Engineer: The target is a DUF960 domain-containing protein from Enterococcus: MAKEEKEMFQNKGQRYVTKGVMDSLPVEFQALCWNLIDQNVQKQLPLDYLQIFEFSTEKGNQKLVHRQEEPEERKEYLISPKLCLKSVSQKIWVIDSGEYQTMLLPEEY

The starting binder is an antibody Fv, with each chain numbered sequentially: VH: QVQLVQSGGGVVQPGRSLKLSCLASGYKFRYSSMNWVKQRPGRGLEWIGRINITLGTTHYNQDFKDRFTISRDKSKNTLYLQMNSLRPEDTAVYYCARYFNISLADWGQGTLVTVSS VL: DIQMTQSPSTLSASVGDRVTITCKASENINNYLSWYQQKPGKAPKLLIYGASNLQTGVPSRFSGSGSGTDFTLTISSLQPDDFATYYCGQVRSDPKTFGQGTKVEVK

In silico complex, binder last:
Amino acid sequence: MAKEEKEMFQNKGQRYVTKGVMDSLPVEFQALCWNLIDQNVQKQLPLDYLQIFEFSTEKGNQKLVHRQEEPEERKEYLISPKLCLKSVSQKIWVIDSGEYQTMLLPEEY
Amino acid sequence: QVQLVQSGGGVVQPGRSLKLSCLASGYKFRYSSMNWVKQRPGRGLEWIGRINITLGTTHYNQDFKDRFTISRDKSKNTLYLQMNSLRPEDTAVYYCARYFNISLADWGQGTLVTVSS
Amino acid sequence: DIQMTQSPSTLSASVGDRVTITCKASENINNYLSWYQQKPGKAPKLLIYGASNLQTGVPSRFSGSGSGTDFTLTISSLQPDDFATYYCGQVRSDPKTFGQGTKVEVK
């Protein structure tokens, strides 16, 4: 039985970030998260409504894991210091709820 | 398609305990915020509390904090409500509800608990 | 705690009527207000979230308006399926709280 899939993250004009994200994640990293989602939309990849971003430091380097559960996908990135000099260890969720898309901290949920 | 299937209710004597279950499917239970809501017969809705499924942290309505405990089993996609020292005024239908998109978007079918003196 | 007060408590109406239900919050809740419909023996069903956004699958005769403390649910032309109890609920802060309900019944 064919299922009609709703295309996720199609409405860029209704994007929001929480105060917690604004206070804890550099705007450059926020923009990177949105950009990675947009690249996947442009590639016409199937996107989950929940996008997970995990920022960490590994051997002095800023690392980012971008993943989703369904379909299961995971990509790792090493973030250039030229993008941002701050070191961040932070988990970020981005949720598409139909009307808008929200970037938030897991604990805010 | 989100589904919340409840179980565990029944008739019990005052002073006894019950544990209600809410089995979730059709969404990422592990990454969700879940709630319990009480409704006495012919009365309105009263929020009991919520749990962040990922972190396990709970928040309660103070009226229930002493006797009711919210928990979950992430591997079984199941939310629980432990109710202790039950009183006749606890007679109600109990709903589990999924928080999504700044609302209680999805509700279980409800579980009737009757505390008969 | 944020108190939610609905008006009226009971409303008699006929099919085709325009029905208006109001909800007042005891303090500012921005747009963190939802409307729910409940029929006897059934769970509440979300109608409106964020004060004015129609939930998927809800008929367009339902609409919500307001922000801050004063909110309104409107049914533009009441249908037989709309006889039910309606609740507003806020999620701005814990404890989450609901209005006492408005029963819409056959005139």

How does it sit?

Analyst: All structures and outcomes here are predictions, with no binding measurements behind them. In CDR-H1, heavy K28 forms salt bridges with target D48 and E69, and heavy Y31 lies across the neighboring strands. CDR-H2 meets target W93, P106 and E107. Heavy S33 and Y99 flank the target's final residue, Y109, while heavy F100 and N101 reach target S97. Light Y49 rests against target E99 and Y100.

Engineer: What happens with heavy L55G plus heavy N101M? The leucine packs against target E107, and the asparagine hydrogen-bonds to target S97.

Analyst: The mutant ranks far worse, with no reliable binding pose. Glycine removes a packing side chain and methionine gives up the polar amide, but either could be responsible. The starting design remains the template.

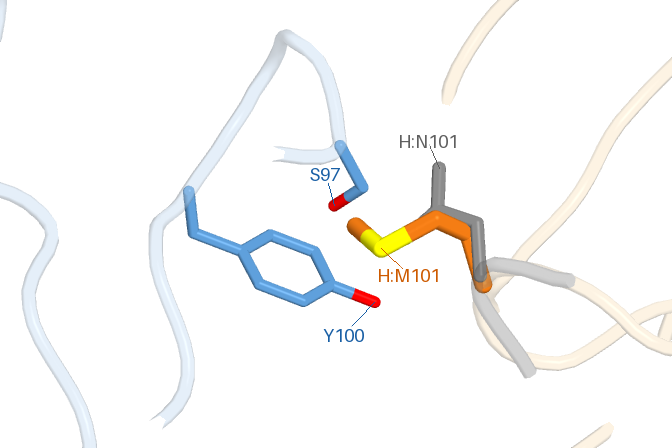
Heavy N101M overlaid on the template's pose near target S97 and Y100, with the old side chain gray, the new one orange and the target blue. The close-ups each come from a single predicted structure, whose polar contacts are dashed; the text counts only contacts that most of the models share.

Engineer: Heavy F100, in CDR-H3, nestles against target Y49, I95 and S97. How does F100R do?

Analyst: Far worse than the template, and the antibody cannot be placed with confidence. A charged side chain probably makes a poor substitute for a ring on this largely nonpolar patch.

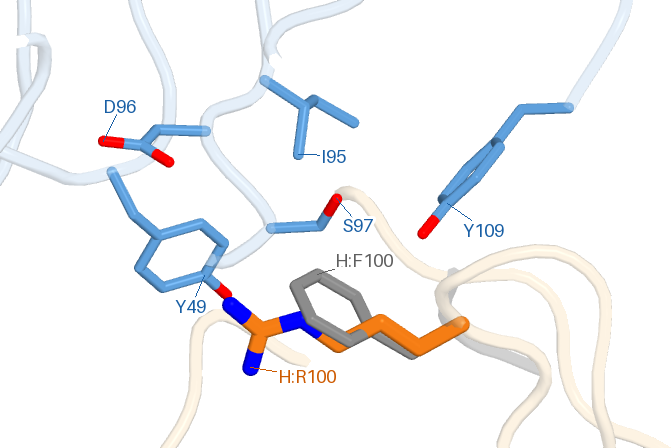
Heavy F100R overlaid on the template's pose, with target Y49, I95, D96, S97 and Y109.

Engineer: And heavy S33T, where the CDR-H1 serine sits against target Y109?

Analyst: It adds just one methyl group, yet ranks far worse and leaves the pose uncertain. There may be no room for a branched side chain beside that tyrosine.

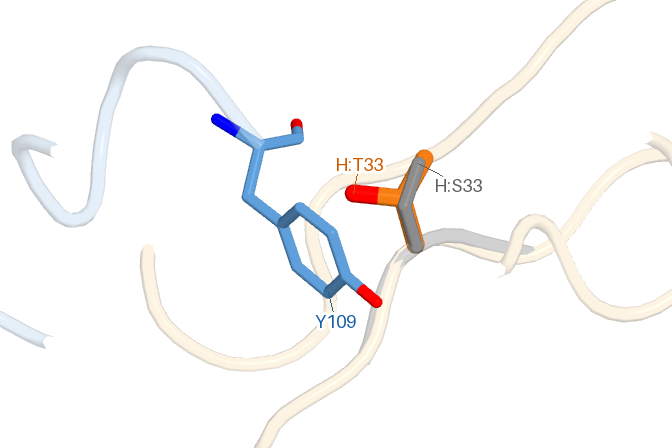
Heavy S33T overlaid on the template's pose beside target Y109.

Engineer: Take heavy N101W with light N53A. Heavy N101 has that hydrogen bond to target S97, and light N53, in CDR-L2, only grazes target E99.

Analyst: This pair ranks better and becomes the template. The tryptophan spreads over target T18, T102, L104 and Y109 and hydrogen-bonds to T102, while the alanine settles against target E99. Heavy I102 now packs against target Y100, light N31 hydrogen-bonds to it, and light Y49 bonds to the backbone of target E99. Heavy K28 loses its salt bridge to target E69. The indole's broad coverage plausibly helps, though this mutant cannot separate the two mutations.

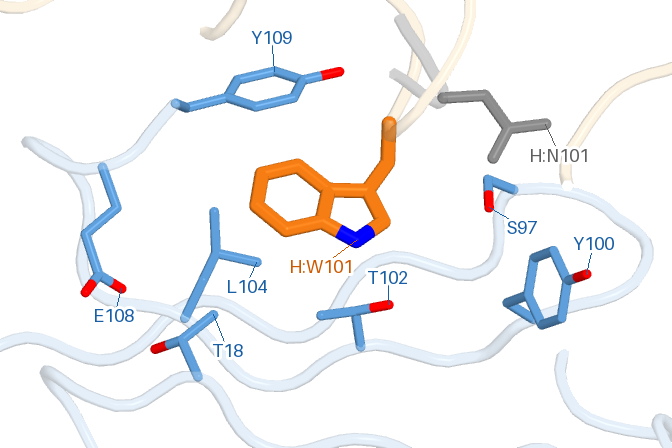
Heavy N101W among target T18, S97, Y100, T102, L104, E108 and Y109.

Engineer: In CDR-H2, heavy R50 hydrogen-bonds to the backbone of target Y109. What about R50I?

Analyst: No dependable pose emerges, and it ranks far worse. Isoleucine's side chain cannot donate that bond, and arginine's positive charge may also suit the target's acidic tail.

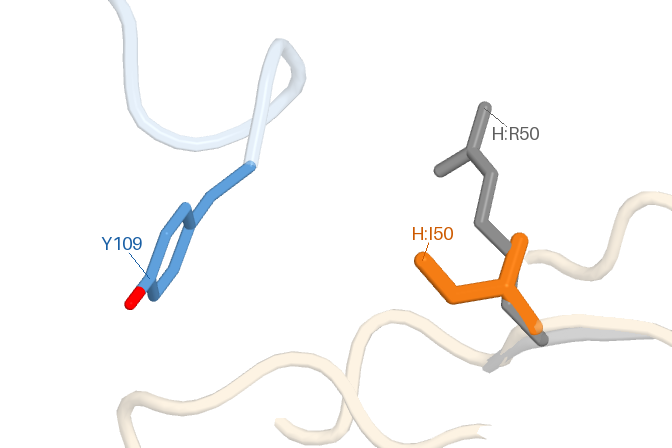
Heavy R50I overlaid on the template's pose beside target Y109.

Engineer: Suppose CDR-H1 takes both heavy Y27F and heavy S32D. The old residues only brush target Y49 and Y109, respectively.

Analyst: That ranks far worse, with the docking left in doubt. One mutation removes a hydroxyl and the other adds negative charge near an acidic surface. This pair alone cannot tell us which matters.

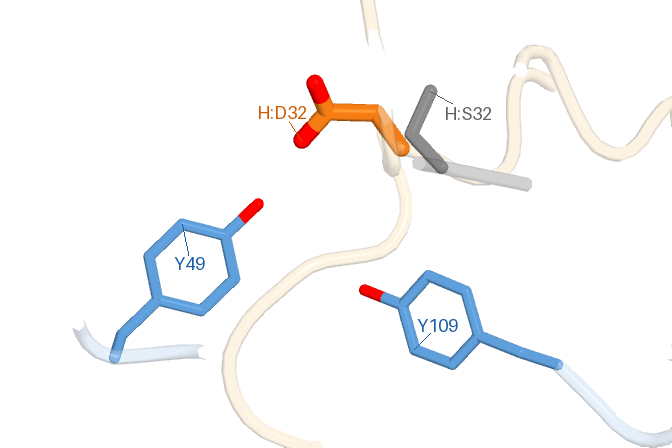
Heavy S32D with target Y49 and Y109.

Engineer: How about heavy Y27E with light G50S? The tyrosine skims target Y49, and the CDR-L2 glycine hydrogen-bonds through its backbone to target Y100.

Analyst: The result ranks far worse and has no trustworthy pose. Glutamate could be repelled by the target's acidic residues, or serine could crowd a close backbone contact. Neither is isolated.

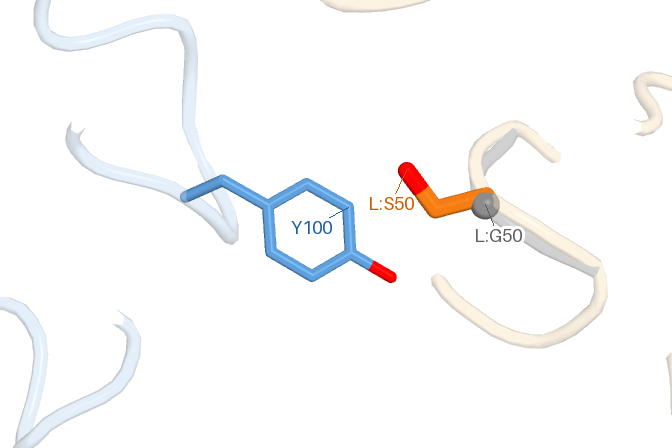
Light G50S overlaid on the template's pose beside target Y100.

Engineer: Heavy R98, at the base of CDR-H3, makes only glancing contact with target Y49. What does R98N do?

Analyst: It ranks better, so the template takes it on. The asparagine has no lasting contact with the target, but heavy W101 gains a backbone hydrogen bond to target Y109. The benefit may be indirect, with a shorter side chain letting the loop settle differently.

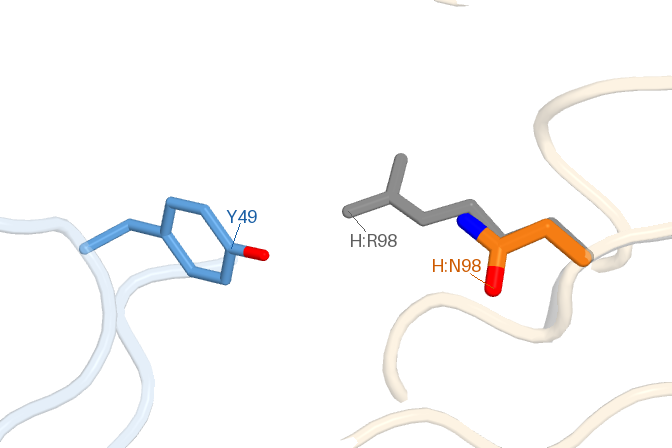
Heavy R98N near target Y49.

Engineer: Heavy T54 leans on target W93 from CDR-H2. And with T54L?

Analyst: The mutant ranks worse, so threonine stays. Leucine still packs against the same tryptophan, and the contacts offer no clear explanation for the drop.

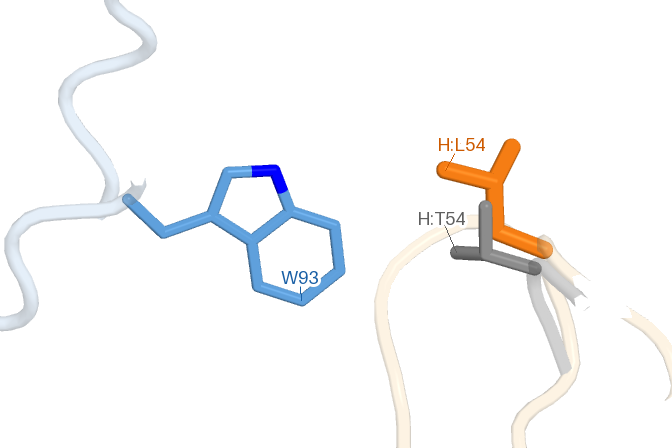
Heavy T54L against target W93.

Engineer: Consider heavy Y31R with heavy W101L. The tyrosine covers target L50, I52, E69 and W93 and hydrogen-bonds to E69. The tryptophan covers target T18, T102, L104 and Y109, with hydrogen bonds to T102 and Y109.

Analyst: Together they rank far worse, without a convincing pose. Two well-packed aromatic rings go at once, so their shares of the loss are unclear from this mutant.

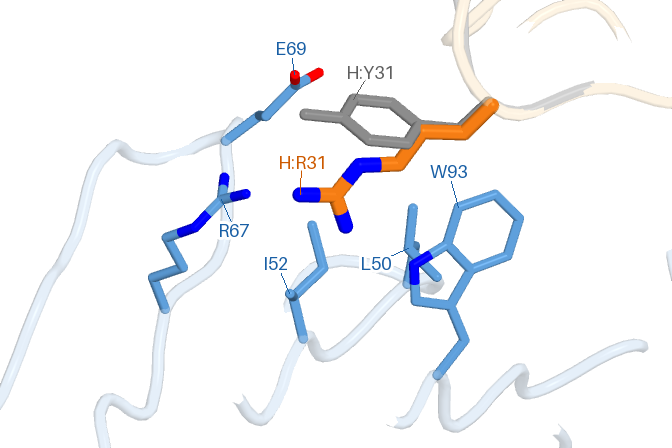
Heavy Y31R overlaid on the template's pose, with target L50, I52, R67, E69 and W93.

Engineer: What about heavy S32D by itself, replacing that faint contact with target Y109?

Analyst: It also ranks far worse, and the pose is unreliable, so the aspartate does harm without heavy Y27F. Negative charge may be unwelcome so near the target's acidic tail, or it may disturb CDR-H1. A residue with little contact can still be hard to replace.

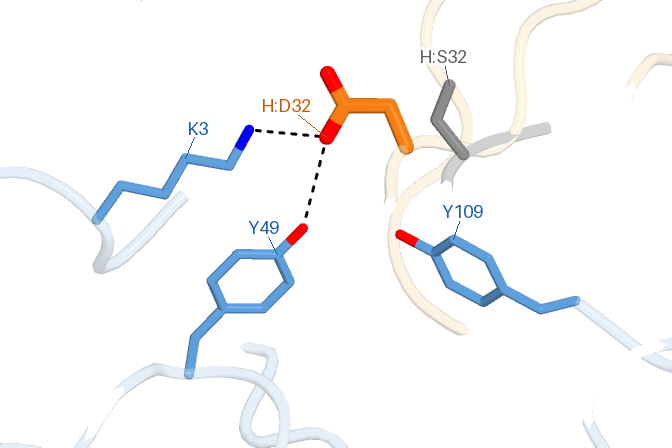
Heavy S32D with target K3, Y49 and Y109.

Engineer: And heavy Y31R alone, where the tyrosine spans target L50, I52, E69 and W93?

Analyst: That one mutation is enough to rank far worse and lose a credible pose. Arginine could in principle pair with target E69, but it probably cannot replace the ring on the nonpolar residues, and target R67 nearby may repel it.

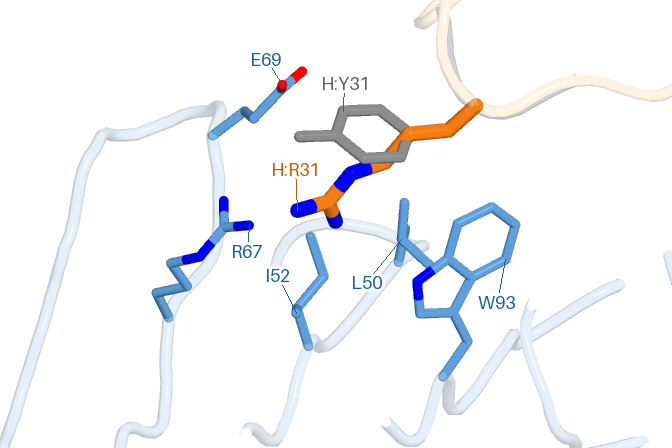
Heavy Y31R overlaid on the template's pose among target L50, I52, R67, E69 and W93.

Engineer: In CDR-H3, heavy Y99 packs against target Y109 and makes a backbone hydrogen bond to it. How does Y99H compare?

Analyst: Worse than the template. Histidine keeps the backbone bond but loses the packing, and a new contact between heavy F100 and target D96 does not make up for it. The larger ring seems to matter in its own right.

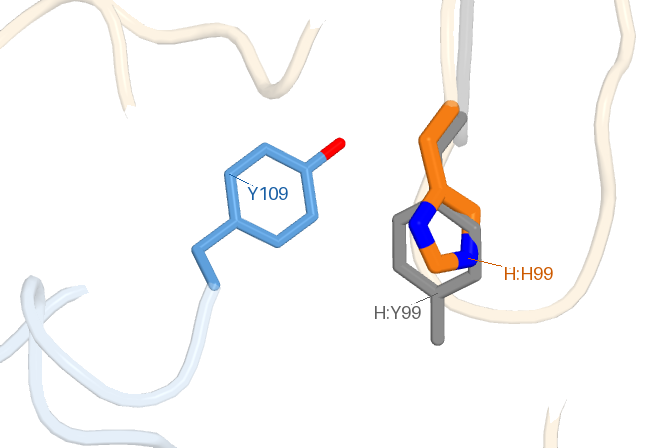
Heavy Y99H beside target Y109.

Engineer: What if heavy W101L comes alone, replacing the indole that lies over target T18, T102, L104 and Y109?

Analyst: It ranks worse, though the pose survives. Leucine contacts target I95, S97, T102 and Y109 and keeps the backbone bond to Y109. It no longer reaches target T18 or L104 or hydrogen-bonds to T102, and light N31 loses its bond to target Y100. With the light chain unchanged, this supports a real contribution from tryptophan, probably through its reach.

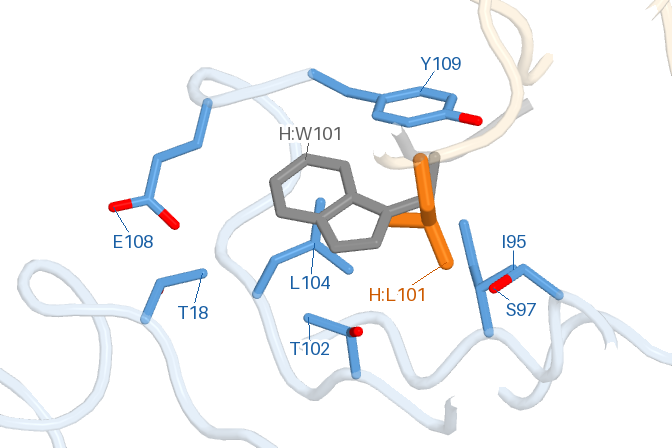
Heavy W101L among target T18, I95, S97, T102, L104, E108 and Y109.

Engineer: Next door, heavy I102 rests on target Y100. What comes of I102W?

Analyst: This mutant ranks better and is the new template. The tryptophan keeps target Y100, extends to target Y16 and hydrogen-bonds to target T102. Heavy W101 gains packing on target E108, and light A53 on target Y100. In exchange, heavy W101 loses its hydrogen bonds to target T102 and Y109, and light N31 its bond to target Y100. The added aromatic coverage appears to outweigh those losses.

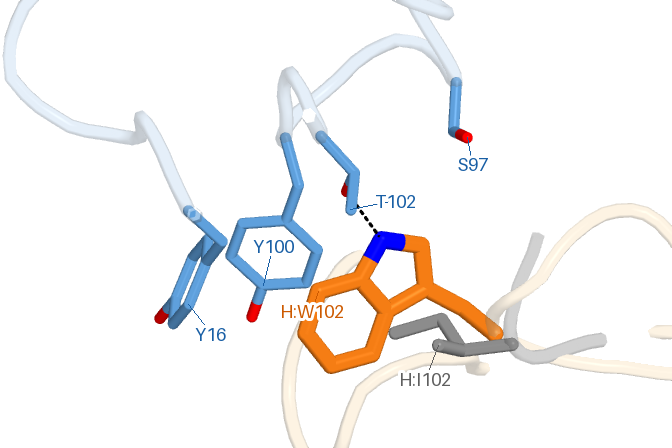
Heavy I102W with target Y16, S97, Y100 and T102.

Engineer: Which design comes out best overall?

Analyst: The one carrying heavy R98N, N101W and I102W with light N53A. It ranks far better than the start, and its interface is predicted with confidence: VH: QVQLVQSGGGVVQPGRSLKLSCLASGYKFRYSSMNWVKQRPGRGLEWIGRINITLGTTHYNQDFKDRFTISRDKSKNTLYLQMNSLRPEDTAVYYCANYFWWSLADWGQGTLVTVSS VL: DIQMTQSPSTLSASVGDRVTITCKASENINNYLSWYQQKPGKAPKLLIYGASALQTGVPSRFSGSGSGTDFTLTISSLQPDDFATYYCGQVRSDPKTFGQGTKVEVK

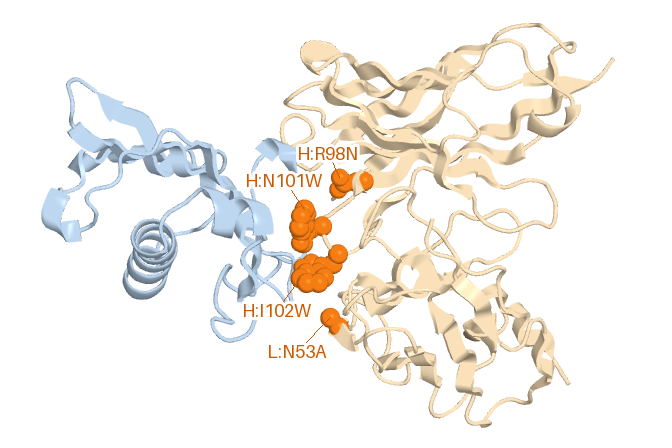
The final complex, with the target pale blue, the binder pale orange and the mutated side chains as orange spheres.

Engineer: So what does this target want from a binder?

Analyst: The predictions favor aromatic rings over its exposed strands and neighboring loops. That means heavy Y31 on target L50, I52 and W93, heavy Y99 on target Y109, and heavy F100 on target Y49. Heavy W101 covers target T18, I95, T102 and L104, and heavy W102 adds target Y16 and Y100.

Polar contacts frame that packing. Heavy R50 and S33 bond to the backbone of target Y109, and heavy N52 to that of target P106. Heavy K28 pairs with target D48 and E70, while light Y49, G50 and A53 hold the target loop from S97 to Y100.

The predictions also favor serine at heavy 33, threonine over leucine at heavy 54, and asparagine over arginine at heavy 98. They argue against arginine at heavy 31 or 100, aspartate at heavy 32, isoleucine in place of heavy R50, and smaller side chains at heavy 99 or 101.